Design review of a minibinder against the PqqD peptide chaperone

The starting design is an 84-residue helical minibinder that lays its second helix and the preceding loop across the strands of its target, the pyrroloquinoline quinone biosynthesis peptide chaperone PqqD from Rhodospirillales. All structures and outcomes here are computed predictions, untested by experiment.

Target sequence: MRRAVGPAGRAAPRLCRARQHPARRLRARGAAVSAAPEAAPSRPRLAPGSRMRWDEARQSWVVLAPERVILLDETAHEIVRRCDGTATVAEIVADLARSFEADPGEVEGDVLALIDDLTAKRILAP

Starting binder sequence: ESAVERARRVLEILRGPTPPFSIEIQVEFLEIWIETEENPEVLELILEFAKSRREKVKSYEEEYKELEELAKKRIEEVKAELAQ

Predicted starting complex, target first:
Amino acid sequence: MRRAVGPAGRAAPRLCRARQHPARRLRARGAAVSAAPEAAPSRPRLAPGSRMRWDEARQSWVVLAPERVILLDETAHEIVRRCDGTATVAEIVADLARSFEADPGEVEGDVLALIDDLTAKRILAP
Amino acid sequence: ESAVERARRVLEILRGPTPPFSIEIQVEFLEIWIETEENPEVLELILEFAKSRREKVKSYEEEYKELEELAKKRIEEVKAELAQ
Repeated sequence: MRRAVGPAGRAAPRLCRARQHPARRLRARGAAVSAAPEAAPSRPRLAPGSRMRWDEARQSWVVLAPERVILLDETAHEIVRRCDGTATVAEIVADLARSFEADPGEVEGDVLALIDDLTAKRILAP
Repeated sequence: ESAVERARRVLEILRGPTPPFSIEIQVEFLEIWIETEENPEVLELILEFAKSRREKVKSYEEEYKELEELAKKRIEEVKAELAQ
């Protein structure tokens, strides 16, 4: 008999649903970080100590790093998997907007907020 | 707060009754931590954690045994670097 009855934290994809400012949706981690242009990496990638992995038992994506595990929802996973060091943020935004038939401006907000947060945590590198 | 105290708190979370991720992910997280940690006291904590888990989590005994070996090797590497 499970005590936790609710779904395993599954949330609707924010790229499709978000009427609110994306940074506000994600602000638990990085709402105050979006200011500096110098903070945005030009071709983001996972930092050398970070690994993205599928948790089969929990059916979810995680990022493993020294002293830290980050749980990724569907939107975050789609962003992070494109951070491979070869694509600019603009290219990542364009690909996501096309793939999800989503507004590029909202996608850009989501991408920048996540990248800023994960860079501050040393999960991503420029 | 010291690196050792912080490490104890992280390991307590992994030992807890409702971890946020599976044991498979826990094992891989510990592998990464061992490979990147430079503080031998923290490495000793991880070694003791793996020993305790090997005894209590029989279905993953081999995985925790491999973590013990990795931590022991890493401790020797770090001590050798400090001796230089």

On the binder's second helix, Ile25, Phe29 and Ile32 cover a patch that includes target Val62, Leu64 and Val69, while Trp33 and Thr36 rest against the target loop at Pro66 and Glu67. The binder's own loop sets Phe21 against target Val69 and makes hydrogen bonds from Pro19 to target Arg58 and from Ser22 to target Asp55. Binder Arg6 and Glu28 form salt bridges with target Glu67 and Arg53, respectively. Each step makes substitutions in the template, meaning the best binder so far.

Step 1 changes Arg6 to Met in the first helix, and predicted association is disfavored relative to the template. The arginine pairs with target Glu67, whereas methionine lies against target Arg14. That packing probably fails to repay the lost salt bridge, and Arg6 stays.

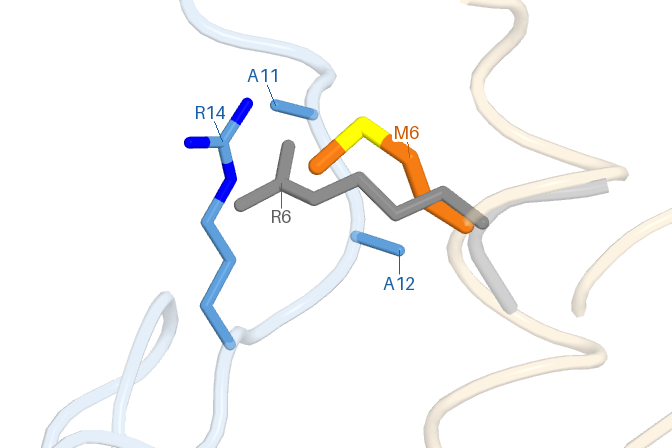
Arg6 to Met, with the old side chain gray, the new one orange, and target Ala11, Ala12 and Arg14 blue. In every panel, a dashed line is a polar contact in that particular model; the discussion ignores those that don't recur across predictions.

Step 2 changes Ile13 to Glu, also in the first helix, and affinity is expected to rise. Neither side chain keeps a steady hold on the target, so the contacts do not explain the gain. An added negative charge may suit this arginine-rich target. Glu13 enters the template.

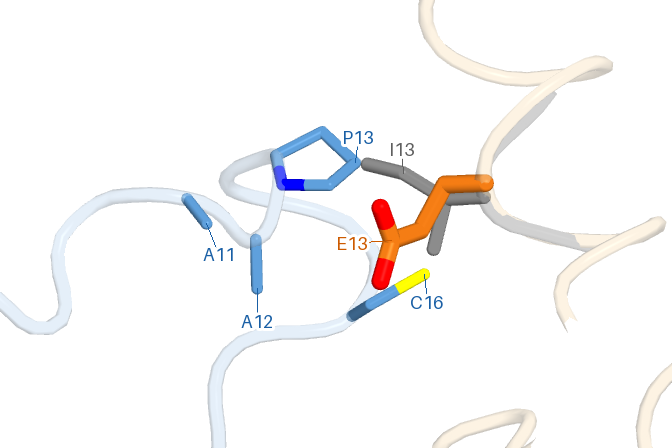
Ile13 to Glu, shown with target Ala11, Ala12, Pro13 and Cys16.

Step 3 changes Thr18 to Ser in the loop, and the variant is predicted to bind about as well as the template. Both are small hydroxyl-bearing residues, and neither engages the target consistently, so the missing methyl group seems unimportant. The template keeps Thr18.

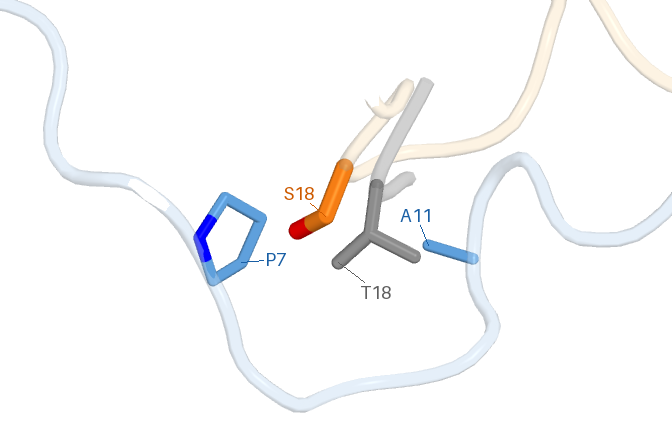
Thr18 to Ser, shown with target Pro7 and Ala11.

Step 4 combines Val10 to Tyr, Glu13 to Gln and Phe21 to Glu, and the computed advantage goes to the template by a wide margin. The variant cannot be placed reliably on the target. Of the replaced residues, only Phe21 has a steady contact, with target Val69. A carboxylate would suit that nonpolar partner poorly, though the first-helix substitutions may share the blame.

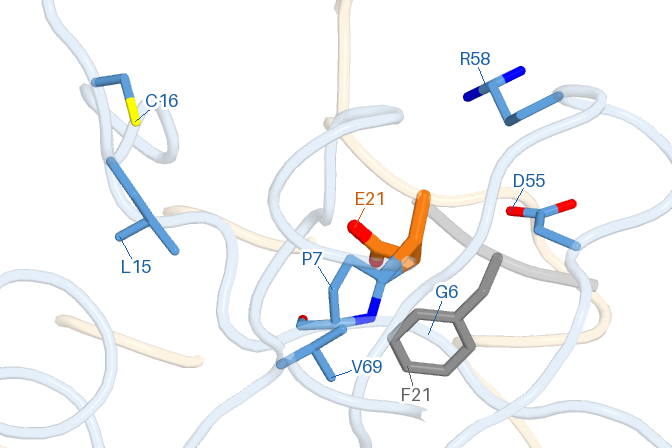
Phe21 to Glu, shown with target Leu15, Asp55, Arg58 and Val69.

In step 5, the binder with Glu13 to Ile, Phe21 to Arg and Ile32 to Arg is predicted to fall far short of the template. No dependable binding arrangement emerges. Besides undoing step 2, it puts positive charges at two packing positions, one facing target Arg51, Leu64 and Pro66. Repulsion and lost hydrophobic contact are plausible causes that cannot be separated here.

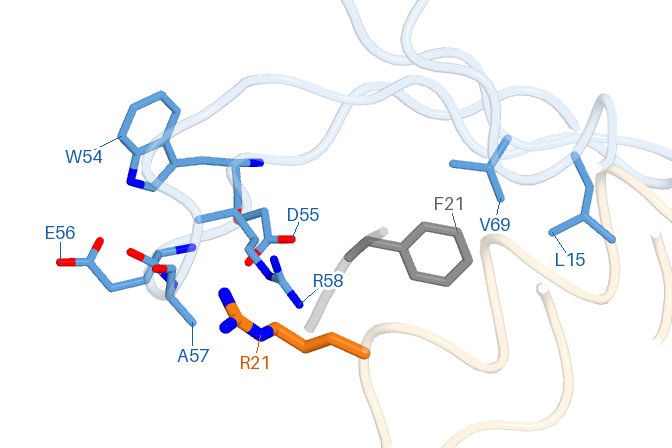
Phe21 to Arg, shown with target Asp55, Ala57, Arg58 and Val69.

Step 6 brings Pro19 to Leu, Thr36 to Asn and Ile46 to Leu, and modelled association is favored over the template. In the loop, position 19 gives up its backbone hydrogen bond to target Arg58. On the second helix, Asn36 settles against target Pro66, which threonine only grazes, while position 46 in the third helix stays out of contact. The binder shifts, bringing its Ile32 onto target Ala65 and its Trp33 onto target Glu67. Closer seating on that target loop may explain the gain, but no single substitution can be credited. All three carry forward.

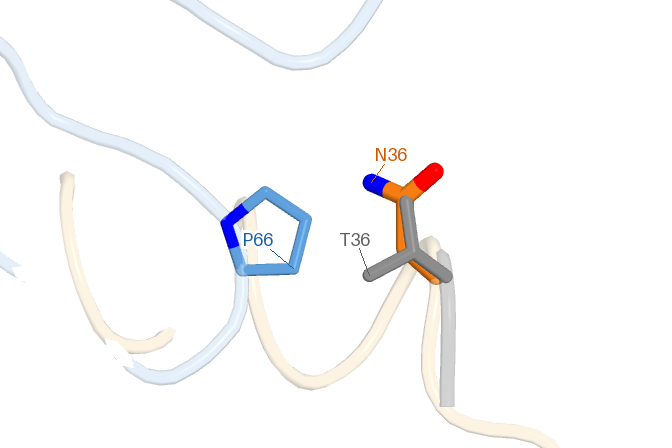
Thr36 to Asn, shown with target Pro66.

Step 7 changes Ile25 to Phe, and affinity is expected to fall sharply. Isoleucine fits against target Asp55, Val62 and Leu64. The ring keeps these partners and reaches target Arg53, and binder Phe21 picks up target Arg58, but binder Ser22 loses a hydrogen bond to target Asp55. The ring is probably the wrong shape for this space despite touching more, and Ile25 stays.

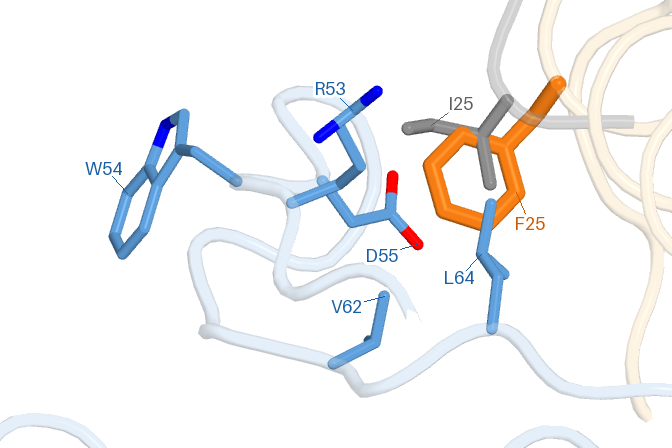
Ile25 to Phe, shown with target Arg53, Asp55, Val62 and Leu64.

Step 8 changes Phe29 to Tyr, giving a weaker predicted binder than the template. The ring still lies along target Glu67, Arg68 and Val69, now also touching target Pro66 and hydrogen bonding to the Glu67 backbone. However, the binder moves, with its Pro20 gaining target Leu71 and its Ile32 leaving target Ala65. Burying and accommodating the hydroxyl may cost more than the new bond returns.

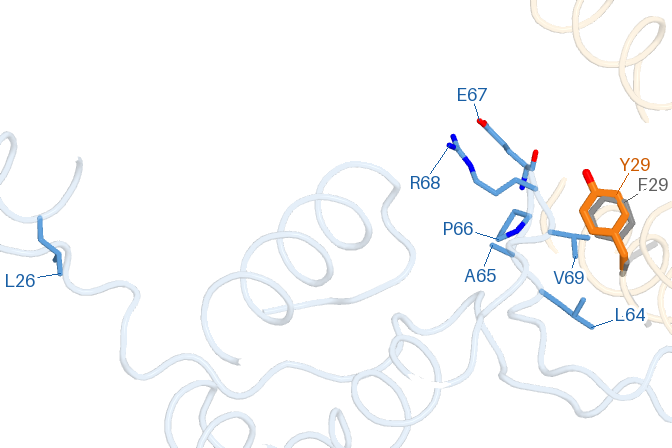
Phe29 to Tyr, shown with target Pro66, Glu67, Arg68 and Val69.

Step 9 combines Arg6 to Gln, Pro20 to Leu and Ile25 to Met, and the template holds a large predicted advantage. Gln6 drops the salt bridge to target Glu67, while Leu20 preserves a backbone hydrogen bond to target Arg58. Met25 extends to target Arg53, and binder Ser22 loses its hydrogen bonding to target Asp55. These losses echo steps 1 and 7, so more than one substitution may contribute.

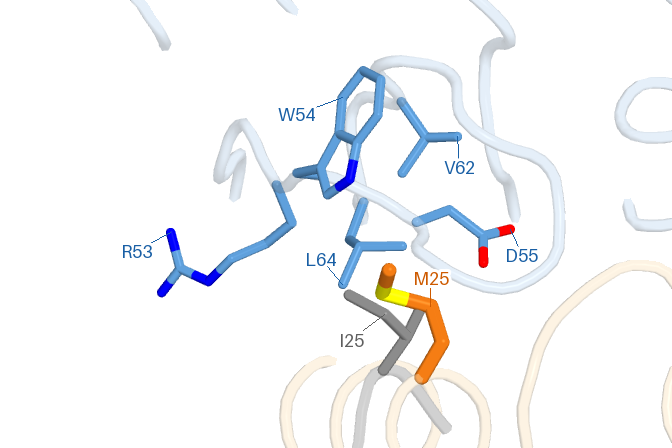
Ile25 to Met, shown with target Arg53, Asp55, Val62 and Leu64.

In step 10, the binder with Phe21 to Ala is predicted to underperform the template. The phenyl ring reaches from the loop to target Leu26 and Val69, whereas alanine only brushes target Asp55 and Ala57, and the binder repositions. This isolated change suggests that the loop needs a sizeable nonpolar anchor here.

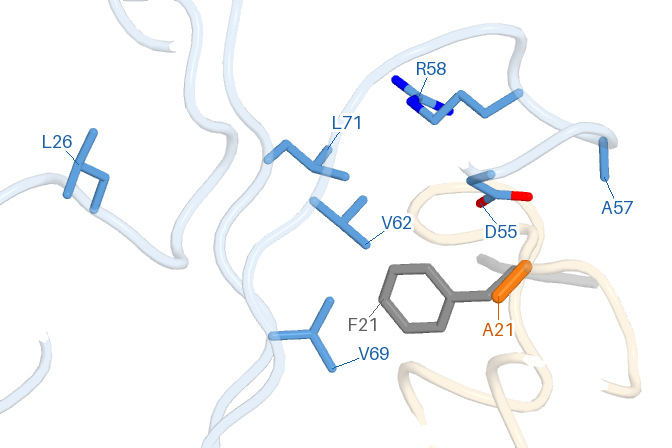
Phe21 to Ala, shown with target Leu26, Asp55, Ala57 and Val69.

Step 11 brings Ser22 to Asn, Trp33 to His and Glu35 to Thr, and computed association is strongly disfavored. In the template, these positions supply hydrogen bonds to target Asp55, packing against target Glu67 and a salt bridge to target Arg51, respectively. The variant's placement is too uncertain to say which survive, but disturbing both ends of the interface together is a likely cause.

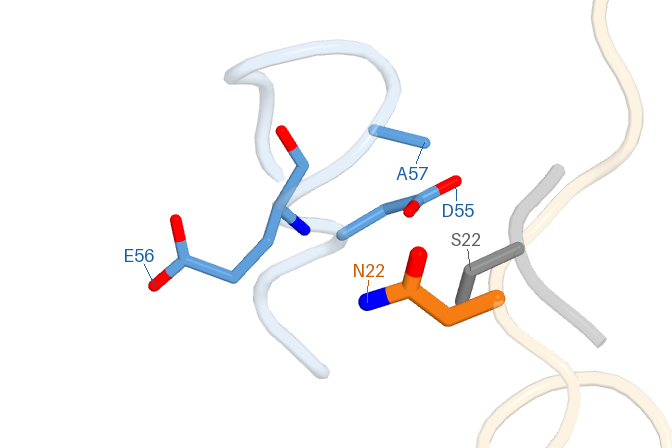
Ser22 to Asn, shown with target Asp55, Glu56 and Ala57.

Step 12 combines Thr18 to Arg, Glu28 to Phe and Ile32 to Glu, and affinity is expected to drop steeply. With no trustworthy model of this complex, only the old contacts offer clues. Thr18 has no steady partner, but Glu28 forms salt bridges with target Arg51 and Arg53 that phenylalanine cannot make. Glu32 would also set a charge against nonpolar target Leu64, Ala65 and Pro66.

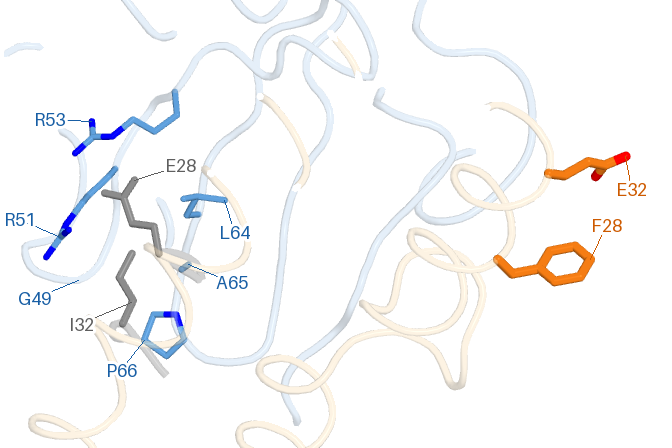
Ile32 to Glu and Glu28 to Phe, shown with target Arg51, Arg53, Leu64, Ala65 and Pro66.

Step 13 brings Glu1 to Arg, Phe29 to Tyr and Glu37 to Asp, giving a much weaker predicted binder than the template. It finds no convincing position on the target. Tyr29 is already unfavorable alone, while in the template Glu1 has no lasting contact and Glu37 sits near the like charge of target Glu67. The contacts do not explain why this loss exceeds that of step 8.

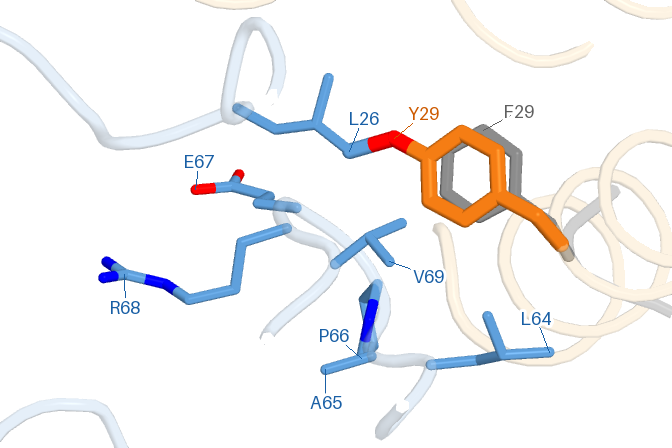
Phe29 to Tyr, shown with target Leu26, Leu64, Glu67, Arg68 and Val69.

Step 14 changes Ile32 to Val, and the computed advantage goes to the variant by a wide margin. Valine, one carbon smaller, keeps target Arg51, Leu64 and Ala65 but releases target Pro66, which binder Trp33 now covers. Binder Glu31 gains a salt bridge to target Arg51, and binder Pro20 meets target Leu71. The shorter side chain probably lets its neighbors seat more closely. Val32 joins the template.

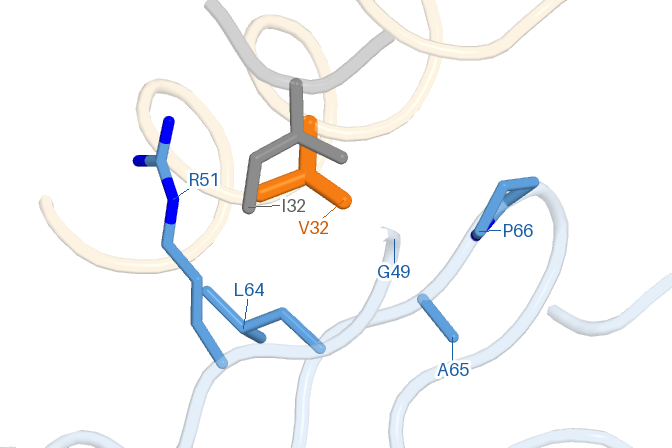
Ile32 to Val, shown with target Arg51, Leu64, Ala65 and Pro66.

In step 15, the binder with Val32 to Leu is predicted to trail the template. Leucine retains target Leu64 and Ala65 but loses target Arg51, and the binder shifts. Its Glu31 salt bridge to target Arg51 and its Trp33 contact with target Pro66 both disappear, supporting the idea that this site prefers a compact side chain. Val32 stays.

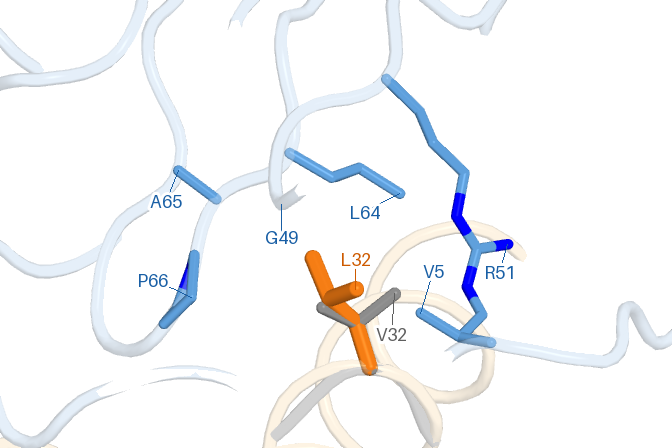
Val32 to Leu, shown with target Arg51, Leu64, Ala65 and Pro66.

Step 16 combines Pro20 to Tyr, Phe29 to Val and Val32 to Leu, and modelled association is heavily disfavored. Tyr20 trades target His21 and Leu71 for target Arg58, Val29 touches target Leu64 instead of the stretch from Glu67 to Val69, and Leu32 leaves target Ala65. In the shifted complex, binder Leu19 loses its backbone hydrogen bond to target Arg58, and binder Ile25 slides from target Val62 to Leu64. Removing the ring at position 29 may matter, but its effect is not isolated.

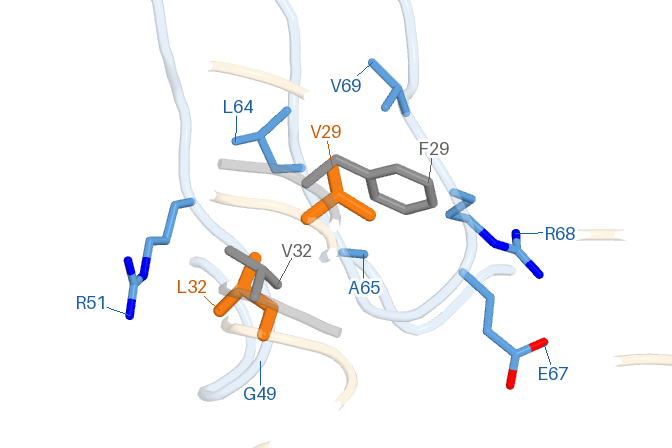
Val32 to Leu and Phe29 to Val, shown with target Arg51, Leu64, Ala65, Glu67 and Val69.

Step 17 changes Pro20 to Val, and affinity is expected to fall. Proline rests against target His21 and Leu71, while valine meets target Leu15 as the binder moves. Binder Leu19 again loses its bond to target Arg58, and binder Ile25 comes off target Val62. Proline's constrained backbone may hold the loop in a shape that supports these contacts, and it stays.

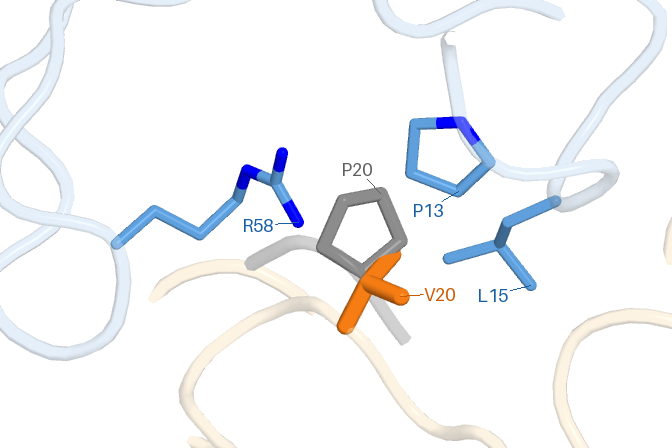
Pro20 to Val, shown with target Pro13, Leu15 and Arg58.

Step 18 changes Ile25 to Met on its own, giving a far weaker predicted binder than the template. Methionine keeps target Asp55 but exchanges target Val62 for Arg53 and Leu64, and binder Pro20 loses target Leu71. This time no loss of hydrogen bonding appears at binder Ser22. What methionine and phenylalanine share is a longer reach toward target Arg53, which suggests that isoleucine's short, branched shape fits better.

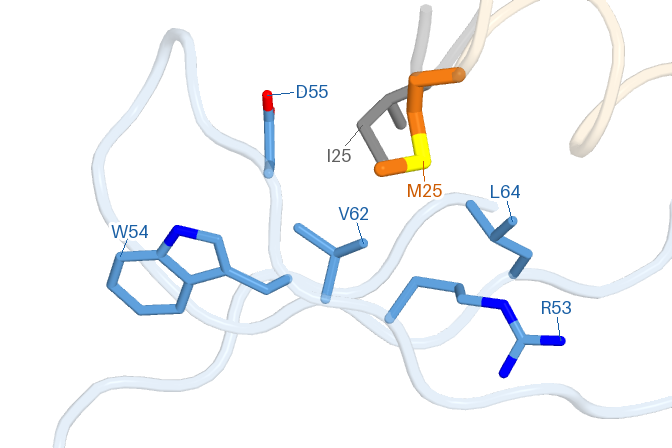
Ile25 to Met, shown with target Arg53, Trp54, Asp55, Val62 and Leu64.

The best design overall is the one from step 14, predicted to bind far better than the start and modelled with a confident interface. It carries Ile13 to Glu, Pro19 to Leu, Ile32 to Val, Thr36 to Asn and Ile46 to Leu.

Final binder sequence: ESAVERARRVLEELRGPTLPFSIEIQVEFLEVWIENEENPEVLELLLEFAKSRREKVKSYEEEYKELEELAKKRIEEVKAELAQ

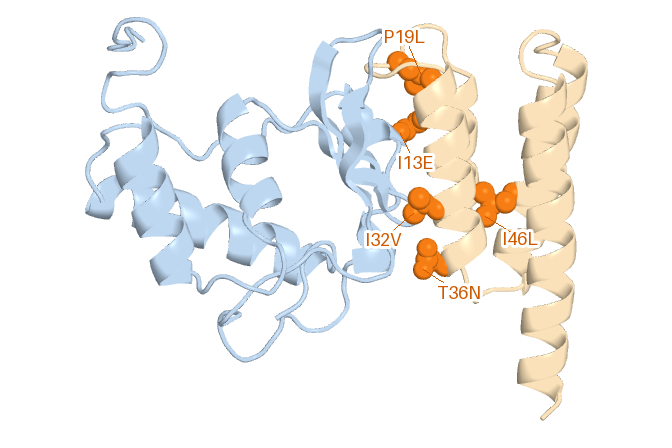
The whole final complex, with the target pale blue, the binder pale orange and side chains that differ from the start as orange spheres.

For this target, the predictions favor a closely sized nonpolar face on the binder's second helix. That means isoleucine at 25 against target Val62, phenylalanine at 29 along target Glu67 to Val69, and a small valine at 32 against target Leu64 and Ala65, with Trp33 covering target Pro66. In the binder's loop, they favor a rigid Pro20 and a large nonpolar Phe21, alongside Ser22 hydrogen bonding to target Asp55.

Around that core, the favored design matches charges, with binder Arg6 facing target Glu67, Glu28 facing target Arg53, and Glu31 and Glu35 facing target Arg51. Glutamate is also preferred to isoleucine at binder position 13, without a direct contact. The predictions argue against longer side chains at binder positions 25 and 32, a hydroxyl on the ring at 29, and the removal of Arg6, Pro20 or Phe21. Charges at 21 and 32 also look unfavorable, although that evidence comes only from combined substitutions.